Target, an Antitoxin Xre/MbcA/ParS-like toxin-binding domain-containing protein from Idiomarina piscisalsi: MKQTESSQNIELNELLVSRIESTKIQEPNYSNLDLFLAFEKRIPGSILQKLVKSIPRELVMASLDLATEDYSKLVRRKTLTLKQTDNLYELTKIWAELRMLFNFDENSLNKWIDAELPILEGAKVRELIVTSTGRAALREIVSEMLSGDLT

Starting binder, a helical minibinder of 85 residues: GRELMDAIKKVIKGDASEDTLNTLIELLEEEMKDDDGEIKAFMEKVIKFLKEALEASSEEEREEKVEEARNYARAVLAILLQYYP

Computed backbone of the complex, before any changes:
């Protein structure tokens, strides 16, 4: 039983990995306070080794406002910072939605993030996905495509 | 272009009527005459599963096949954004 508190607090690592590895993505419904408390426990830098198997390394590092060259140093950190944990949570969340959008076809997704999109005034998804505001704009569009409400 | 996108959206929103599915199949088949590359592969998958849904022997099988088609239809819609707002 006891999985509820344990799952919420301990399982950020597993949640983030499942977002980039699983084809059965079920998003838990956490309150913002529960998320903040989970982020305060942080995640180990080694999670990056899993994330970059799906998310291009340069996007992961840009989302953390770090140079790609710092990847190996960050991987060796025992824990990431609160802000880094928060950013990876949000990055993997939108990435999972993109994977679903392309029915888990990684090649098509990776080509699409480099395409200039008129709906983004010529910008590319890779440019938006690395910032909080850009991810919010992208999520609105992706949500509409997933539901069929796109105008 | 707009006709195809509208038909895709209808199916994604849940319209699984025979007329709607057949309309989308026809629009996809016409579109593929001029399309190459990976978007065509997604369109072929949509058509495949829509035809299987139309031939399904149970409501459960039909719903499963339509959902499979929706998964690929969303990818088609996303790729079409390269050409339309």

The site combines a hydrophobic patch of the target (Leu101, Phe102, Trp112, Leu117, Met145) with a polar flank (Asn103, Asp105, Ser108, Lys111) and the end of the chain, from Leu146 onward. The binder's fourth helix lies across the patch, its third meets the flank, and its first meets the chain end. Throughout, residues numbered above 100 are the target's and the rest are the binder's.

Every structure and binding outcome here is a computational prediction, with no assay behind it. Each candidate makes one substitution in the working design, the best so far, which is initially the starting binder.

## Glutamate at 82

After glutamate is put in place of Gln82, the binder shows a large loss in predicted affinity. Glutamine rests against the target's Ala115 and Leu117, whereas the candidate has no reliably modelled complex. The two side chains are nearly identical in shape, so the likely problem is a negative charge beside nonpolar surface.

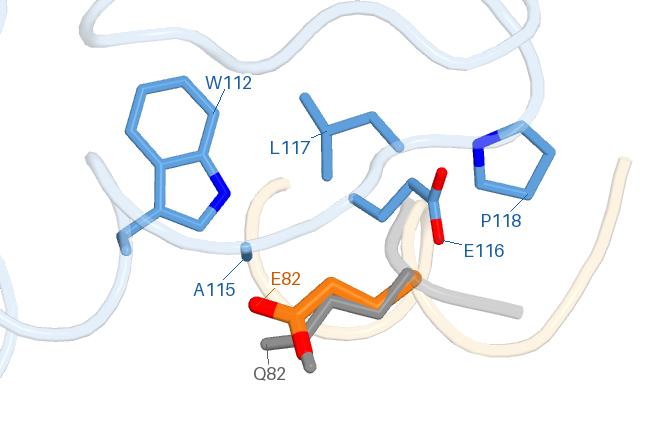
Glutamate (orange) in place of Gln82 (gray), with the target's Trp112, Ala115 and Leu117 in blue. In every panel, a dashed line is a polar contact in that particular model; some don't hold up in repeat predictions, and the text doesn't count them.

## Aspartate at 71

With aspartate in place of Asn71, the modelled interaction is badly undermined. Both residues only graze the target's Leu101 and Asn103. Elsewhere, the backbone hydrogen bond between Ala75 and Leu101 disappears, and Leu77 leaves Met145. The new charge may disturb how the whole helix sits.

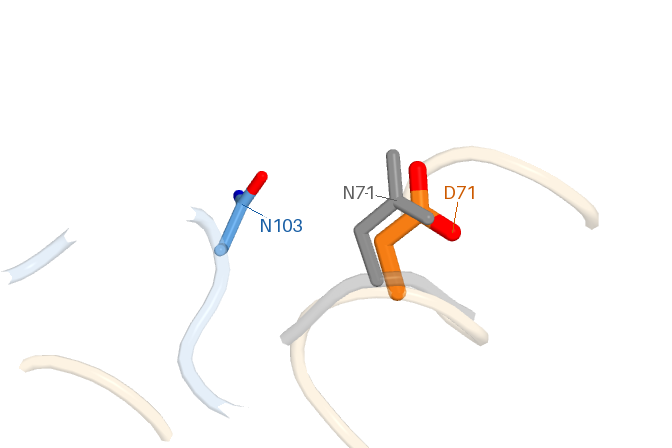
Aspartate in place of Asn71, with the target's Asn103.

## Arginine at 42

For arginine in place of Phe42, the predicted verdict is a loss. The ring lies against the target's Asp105 and Ser108. Arginine forms a salt bridge with Asp105 and hydrogen bonds to Ser108 and the Phe102 backbone, but Ala75 loses its backbone bond to Leu101. The new polar contacts may not repay that loss and the cost of shedding water.

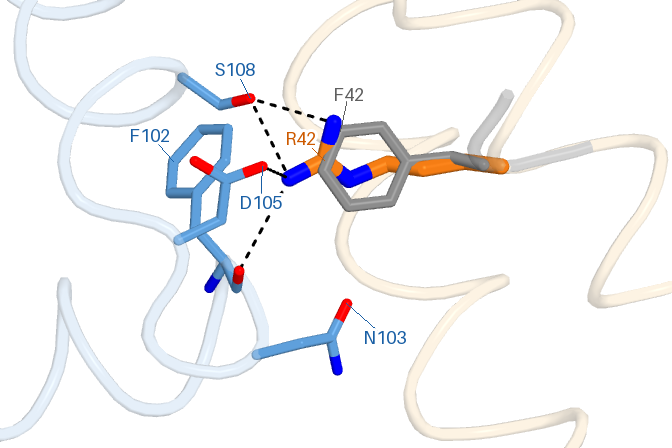
Arginine in place of Phe42, with the target's Phe102, Asp105 and Ser108.

## Lysine at 74

Calculations indicate that lysine in place of Arg74 disfavors complex formation. Both side chains lie against the target's Leu146 and hydrogen bond to its backbone, and Phe42 and Ala78 even gain packing. The contacts do not explain the decline, though arginine's broad guanidinium group may suit a backbone carbonyl better than lysine's amine.

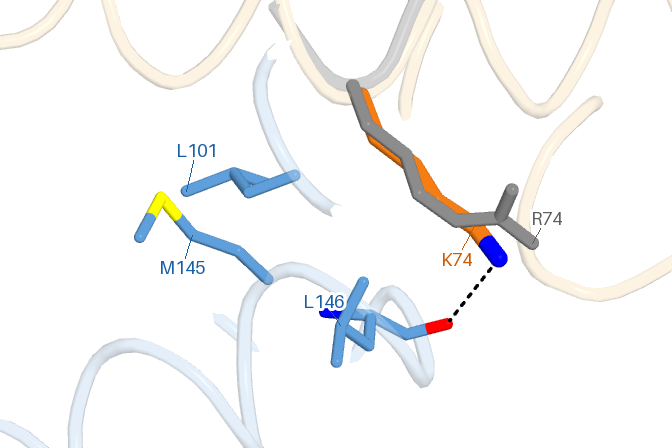
Lysine in place of Arg74, with the target's Leu101, Met145 and Leu146.

## Glutamine at 72

What glutamine in place of Tyr72 does to predicted binding is strengthen it. Tyrosine packs against the target's Asn103 and hydrogen bonds to it, while glutamine only brushes it. Since contact is lost, one possible explanation is that the ring is too bulky for this spot. The candidate becomes the working design.

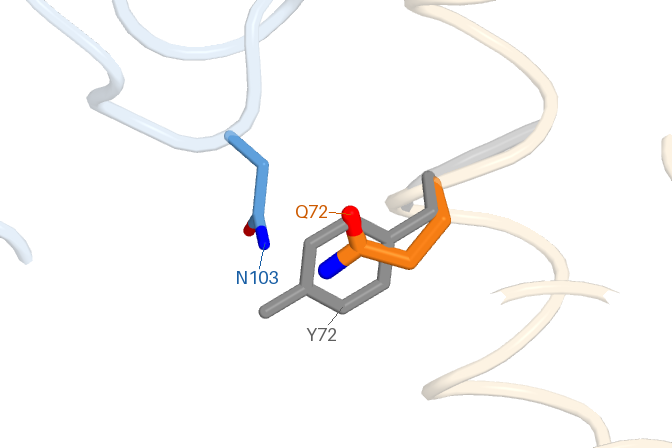
Glutamine in place of Tyr72, with the target's Asn103.

## Alanine at 32

With alanine in place of Met32, predicted affinity is about level with the working design. The position is in the binder's second helix, and neither residue makes lasting contact with the target, which fits the neutral result. Methionine stays.

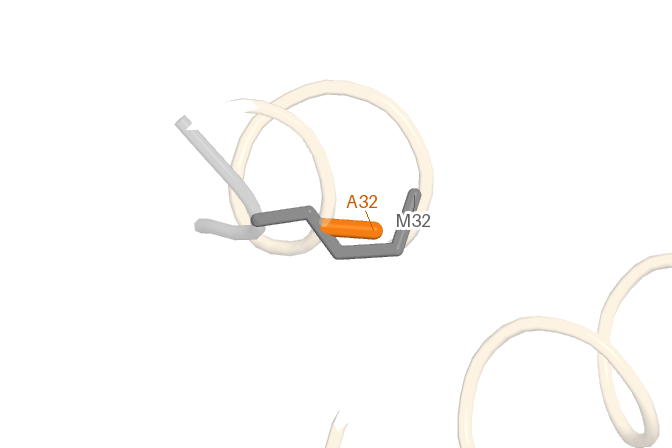
Alanine in place of Met32, with no target residue near enough to be drawn.

## Histidine at 13

Histidine in place of Lys13 undermines the modelled interaction. Lysine lies along the target's Gly148 and Asp149 and forms a salt bridge with the latter. Histidine, shorter and mostly neutral, keeps only Gly148, bonding to its backbone. Gln82 gains Trp112, but Lys9, Ile12 and Leu77 all lose contacts, suggesting a looser hold on the target's chain end.

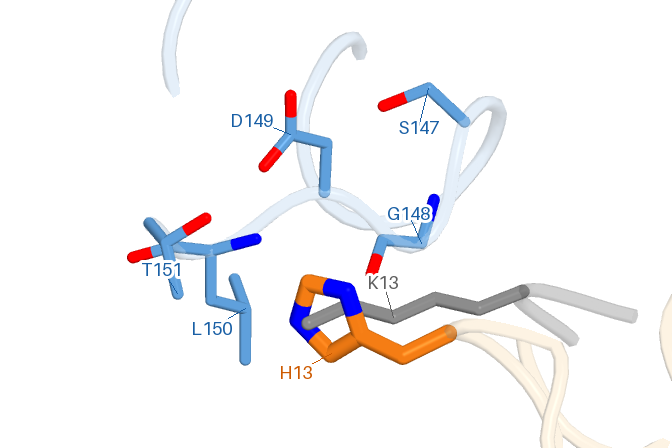
Histidine in place of Lys13, with the target's Gly148, Asp149 and Leu150.

## Isoleucine at 42

Isoleucine in place of Phe42 receives a neutral verdict in the prediction. The packing against the target's Asp105 and Ser108 dwindles to a slight touch on Ser108, so the ring's contacts appear dispensable. The working design keeps phenylalanine.

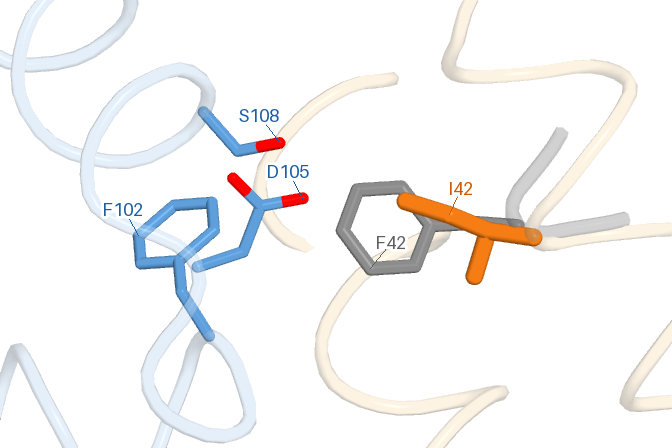
Isoleucine in place of Phe42, with the target's Phe102, Asp105 and Ser108.

## Glutamate at 81

By calculation, glutamate in place of Leu81 strongly disfavors complex formation. Leucine packs against the target's Met145 and Leu150, but the candidate cannot be placed on the target with confidence. A carboxylate among these hydrophobic side chains would probably give up water without finding a partner.

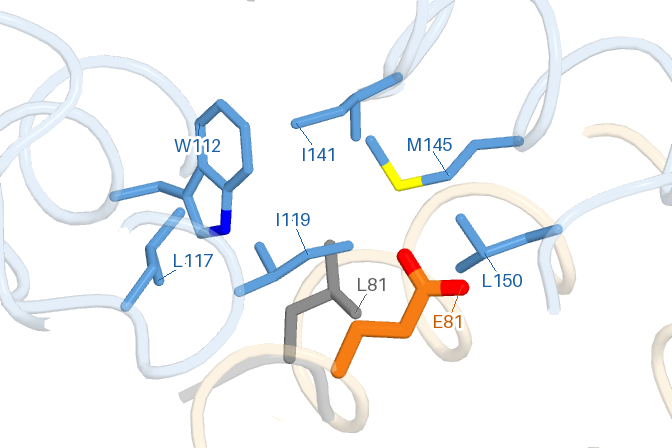
Glutamate in place of Leu81, overlaid on the earlier design's pose, with the target's Trp112, Leu117, Met145 and Leu150.

## Methionine at 42

Methionine in place of Phe42 leaves predicted binding much as it is. It only skims the target's Asp105 and Ser108, where the ring packs. Glu38 gains a hydrogen bond to Asn107, while Leu77 loses Leu150. As with isoleucine, a nonpolar replacement seems acceptable here, but it is not adopted.

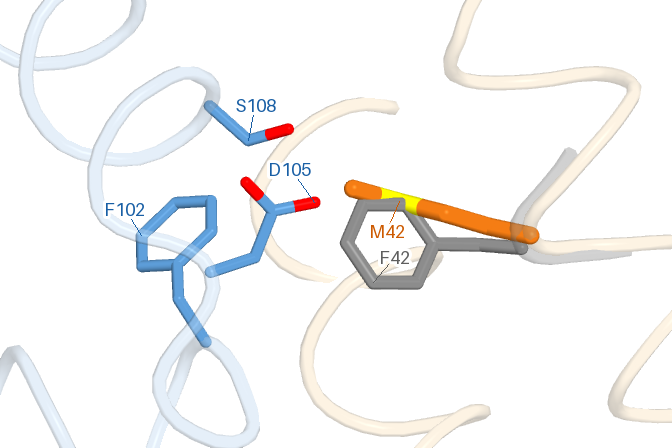
Methionine in place of Phe42, with the target's Phe102, Asp105 and Ser108.

## Threonine at 78

After threonine is put in place of Ala78, predicted affinity falls far below that of the working design. Alanine nestles among the target's Leu101, Phe102, Trp112 and Met145, with its backbone hydrogen bonded to Trp112. The candidate yields no dependable pose. Threonine brings a hydroxyl into a nonpolar pocket and branches close to the helix backbone, and either could be responsible.

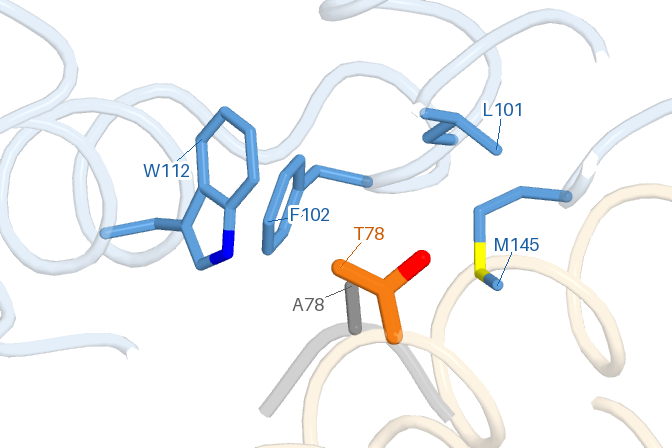
Threonine in place of Ala78, with the target's Leu101, Phe102, Trp112 and Met145.

## Serine at 74

Serine in place of Arg74 severely undermines the computed interaction. Arginine packs against the target's Leu146 and bonds to its backbone, while with serine the binder's placement is uncertain. Serine is presumably too short to do either job.

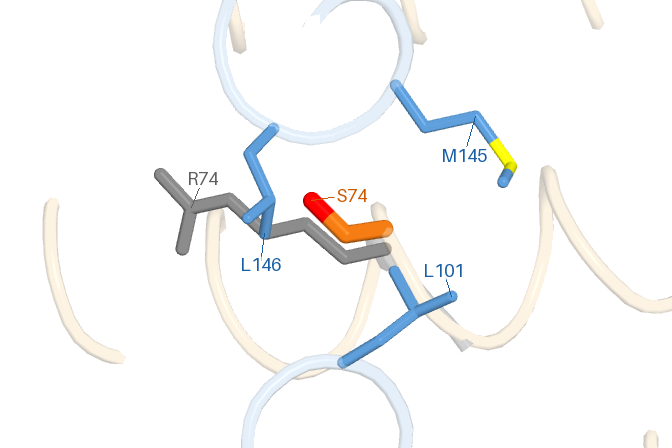
Serine in place of Arg74, with the target's Leu101, Met145 and Leu146.

## Tryptophan at 82

The predicted verdict on tryptophan in place of Gln82 is a heavy loss. Tryptophan retains the contacts with the target's Ala115 and Leu117 and adds Lys111 and Trp112, so the contacts alone do not account for this. Taken with the glutamate result, it suggests a position that tolerates neither bulk nor negative charge.

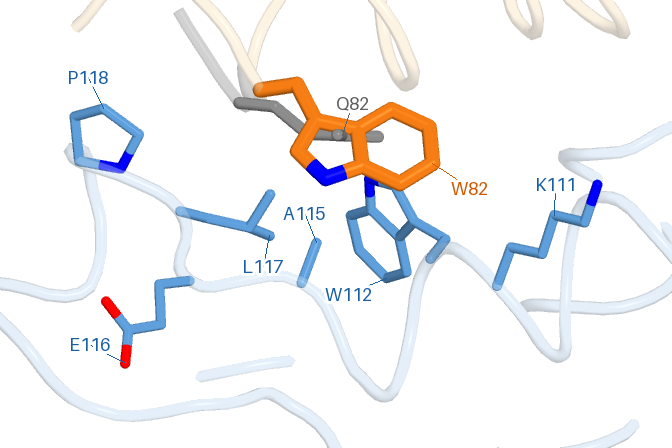
Tryptophan in place of Gln82, with the target's Lys111, Trp112, Ala115 and Leu117.

## Valine at 74

Calculations indicate that valine in place of Arg74 strongly disfavors the complex. Valine touches the target's Leu101 but gives up both the packing and the hydrogen bond at Leu146. Lysine, which keeps these, costs less than serine or valine, so reach and a donor at the tip both seem to matter.

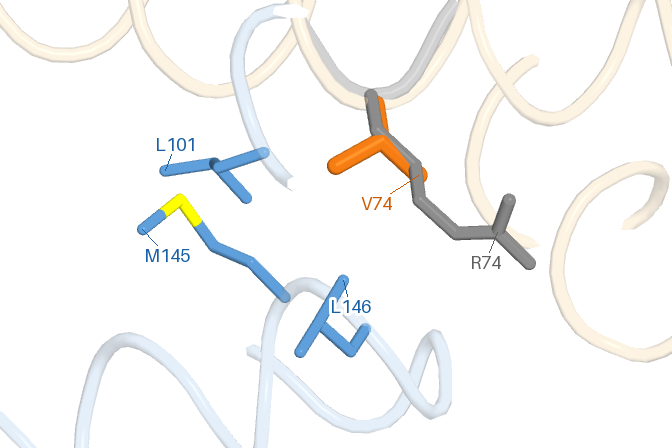
Valine in place of Arg74, with the target's Leu101, Met145 and Leu146.

## Leucine at 78

Leucine in place of Ala78 leaves modelled binding about where it is. It keeps the target's Leu101, Phe102 and Trp112 and trades Met145 for Val142. Leu77 gains Leu146, while Lys9 loses Leu150 and Ile12 loses Ser147. Because this larger residue is accommodated, threonine's problem is more likely polarity or branching than size. Alanine is retained.

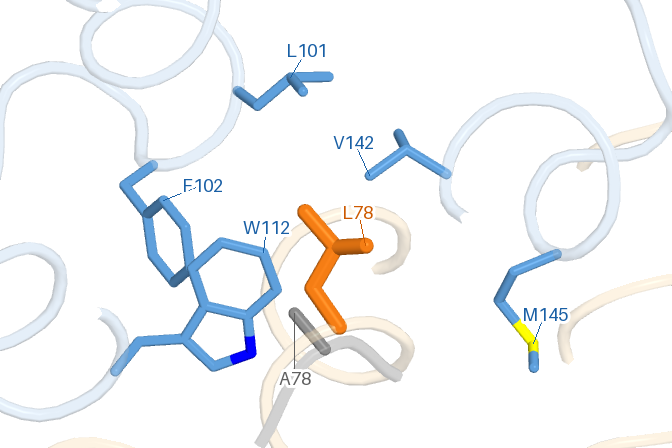
Leucine in place of Ala78, with the target's Leu101, Phe102, Trp112, Val142 and Met145.

## Asparagine at 12

With asparagine in place of Ile12, the binder shows a loss in expected affinity. Isoleucine packs against the target's Ser147 and Gly148, which asparagine hardly reaches. Arg74 gains contact with Met145, but Lys13 loses its salt bridge and Leu81 loses Leu150. Nonpolar packing here may help hold the target's chain end in position.

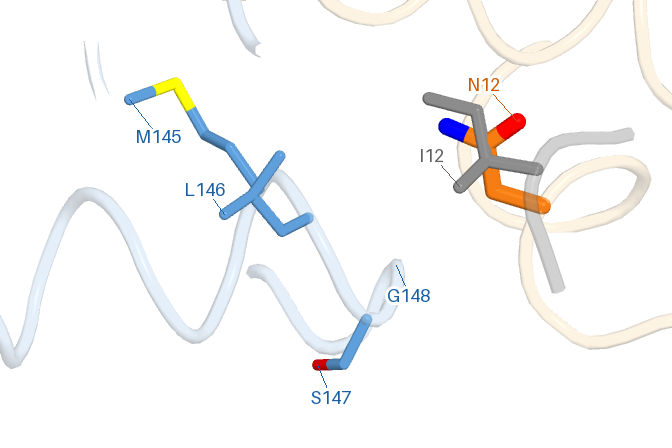
Asparagine in place of Ile12, with the target's Met145, Ser147 and Gly148.

## Asparagine at 72

Asparagine in place of Gln72 greatly reinforces the predicted interaction. Where glutamine only brushes the target's Asn103, this amide, one carbon shorter, hydrogen bonds to it. Tyrosine also makes such a bond yet fares worse than either, so the benefit probably comes from bonding with a compact side chain. This candidate becomes the working design.

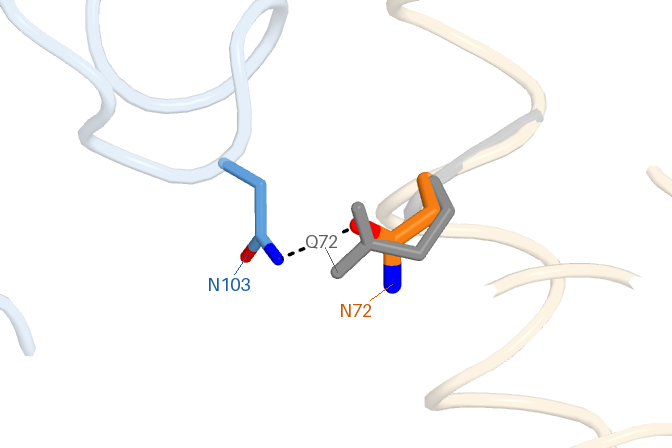
Asparagine in place of Gln72, with the target's Asn103.

## Leucine at 79

For leucine in place of Ile79, the computed verdict is neutral. Both isomers pack against the target's Phe102, and elsewhere Lys9 picks up Gly148. Either shape seems to supply the hydrophobic surface that the ring needs. Isoleucine stays.

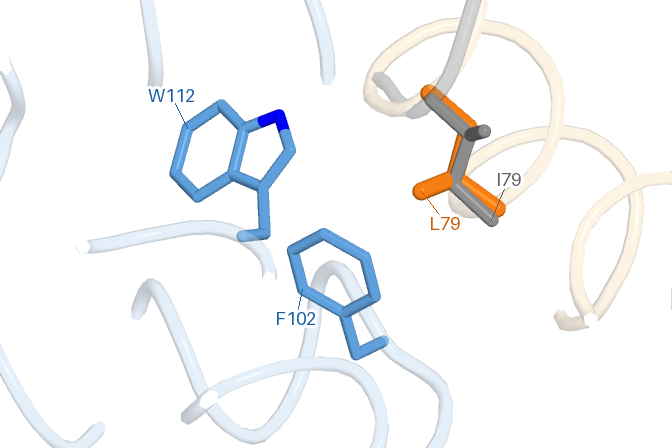
Leucine in place of Ile79, with the target's Phe102 and Trp112.

## Aspartate at 38

By calculation, aspartate in place of Glu38 is roughly neutral toward complex formation. It preserves the salt bridge to the target's Lys111 and the packing against Ser108, and trades packing on Lys111 for a hydrogen bond to Ser108. Either length of acid apparently serves, and glutamate is kept.

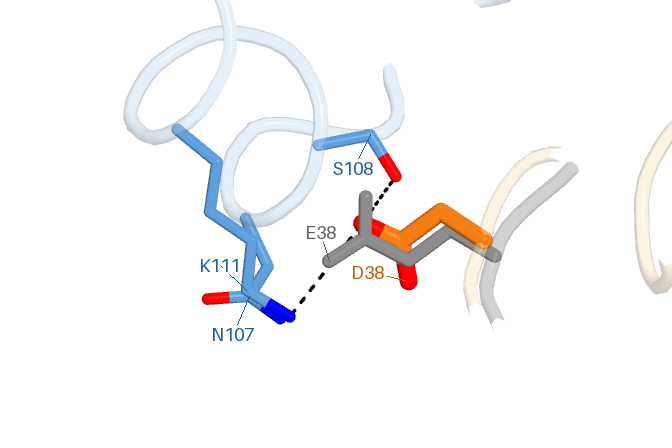
Aspartate in place of Glu38, with the target's Asn107, Ser108 and Lys111.

## The design and its lessons

The best design overall differs from the start only by asparagine in place of Tyr72, reached by way of glutamine. It is predicted to bind far better than the starting binder, with a confidently modelled interface.

Final binder: GRELMDAIKKVIKGDASEDTLNTLIELLEEEMKDDDGEIKAFMEKVIKFLKEALEASSEEEREEKVEEARNNARAVLAILLQYYP

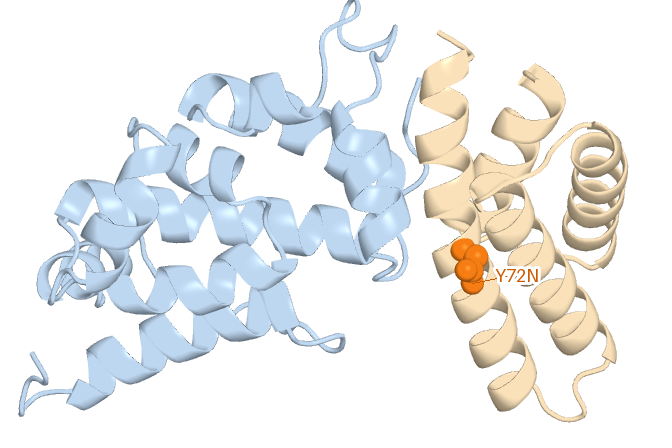
The whole final complex, with the target in pale blue, the binder in pale orange and the changed side chain, Asn72, as orange spheres.

The predictions favor a nonpolar face on the binder's fourth helix against the target's hydrophobic patch: alanine or leucine at 78, isoleucine or leucine at 79, and leucine at 81. Around that face they favor particular polar residues: compact asparagine at 72 for the target's Asn103, arginine at 74 for the Leu146 backbone, and neutral amides at 71 and 82.

At the target's chain end, they favor isoleucine at 12 and lysine at 13, although lysine's salt bridge is absent from the final model. The polar flank is more permissive, accepting either acid at 38 opposite Lys111 and phenylalanine, isoleucine or methionine at 42.

The predictions argue most strongly against negative charge at 71, 81 or 82, threonine at 78, tryptophan at 82 and short side chains at 74. Arginine at 42 and tryptophan at 82 also caution against choosing a residue simply because it adds contacts.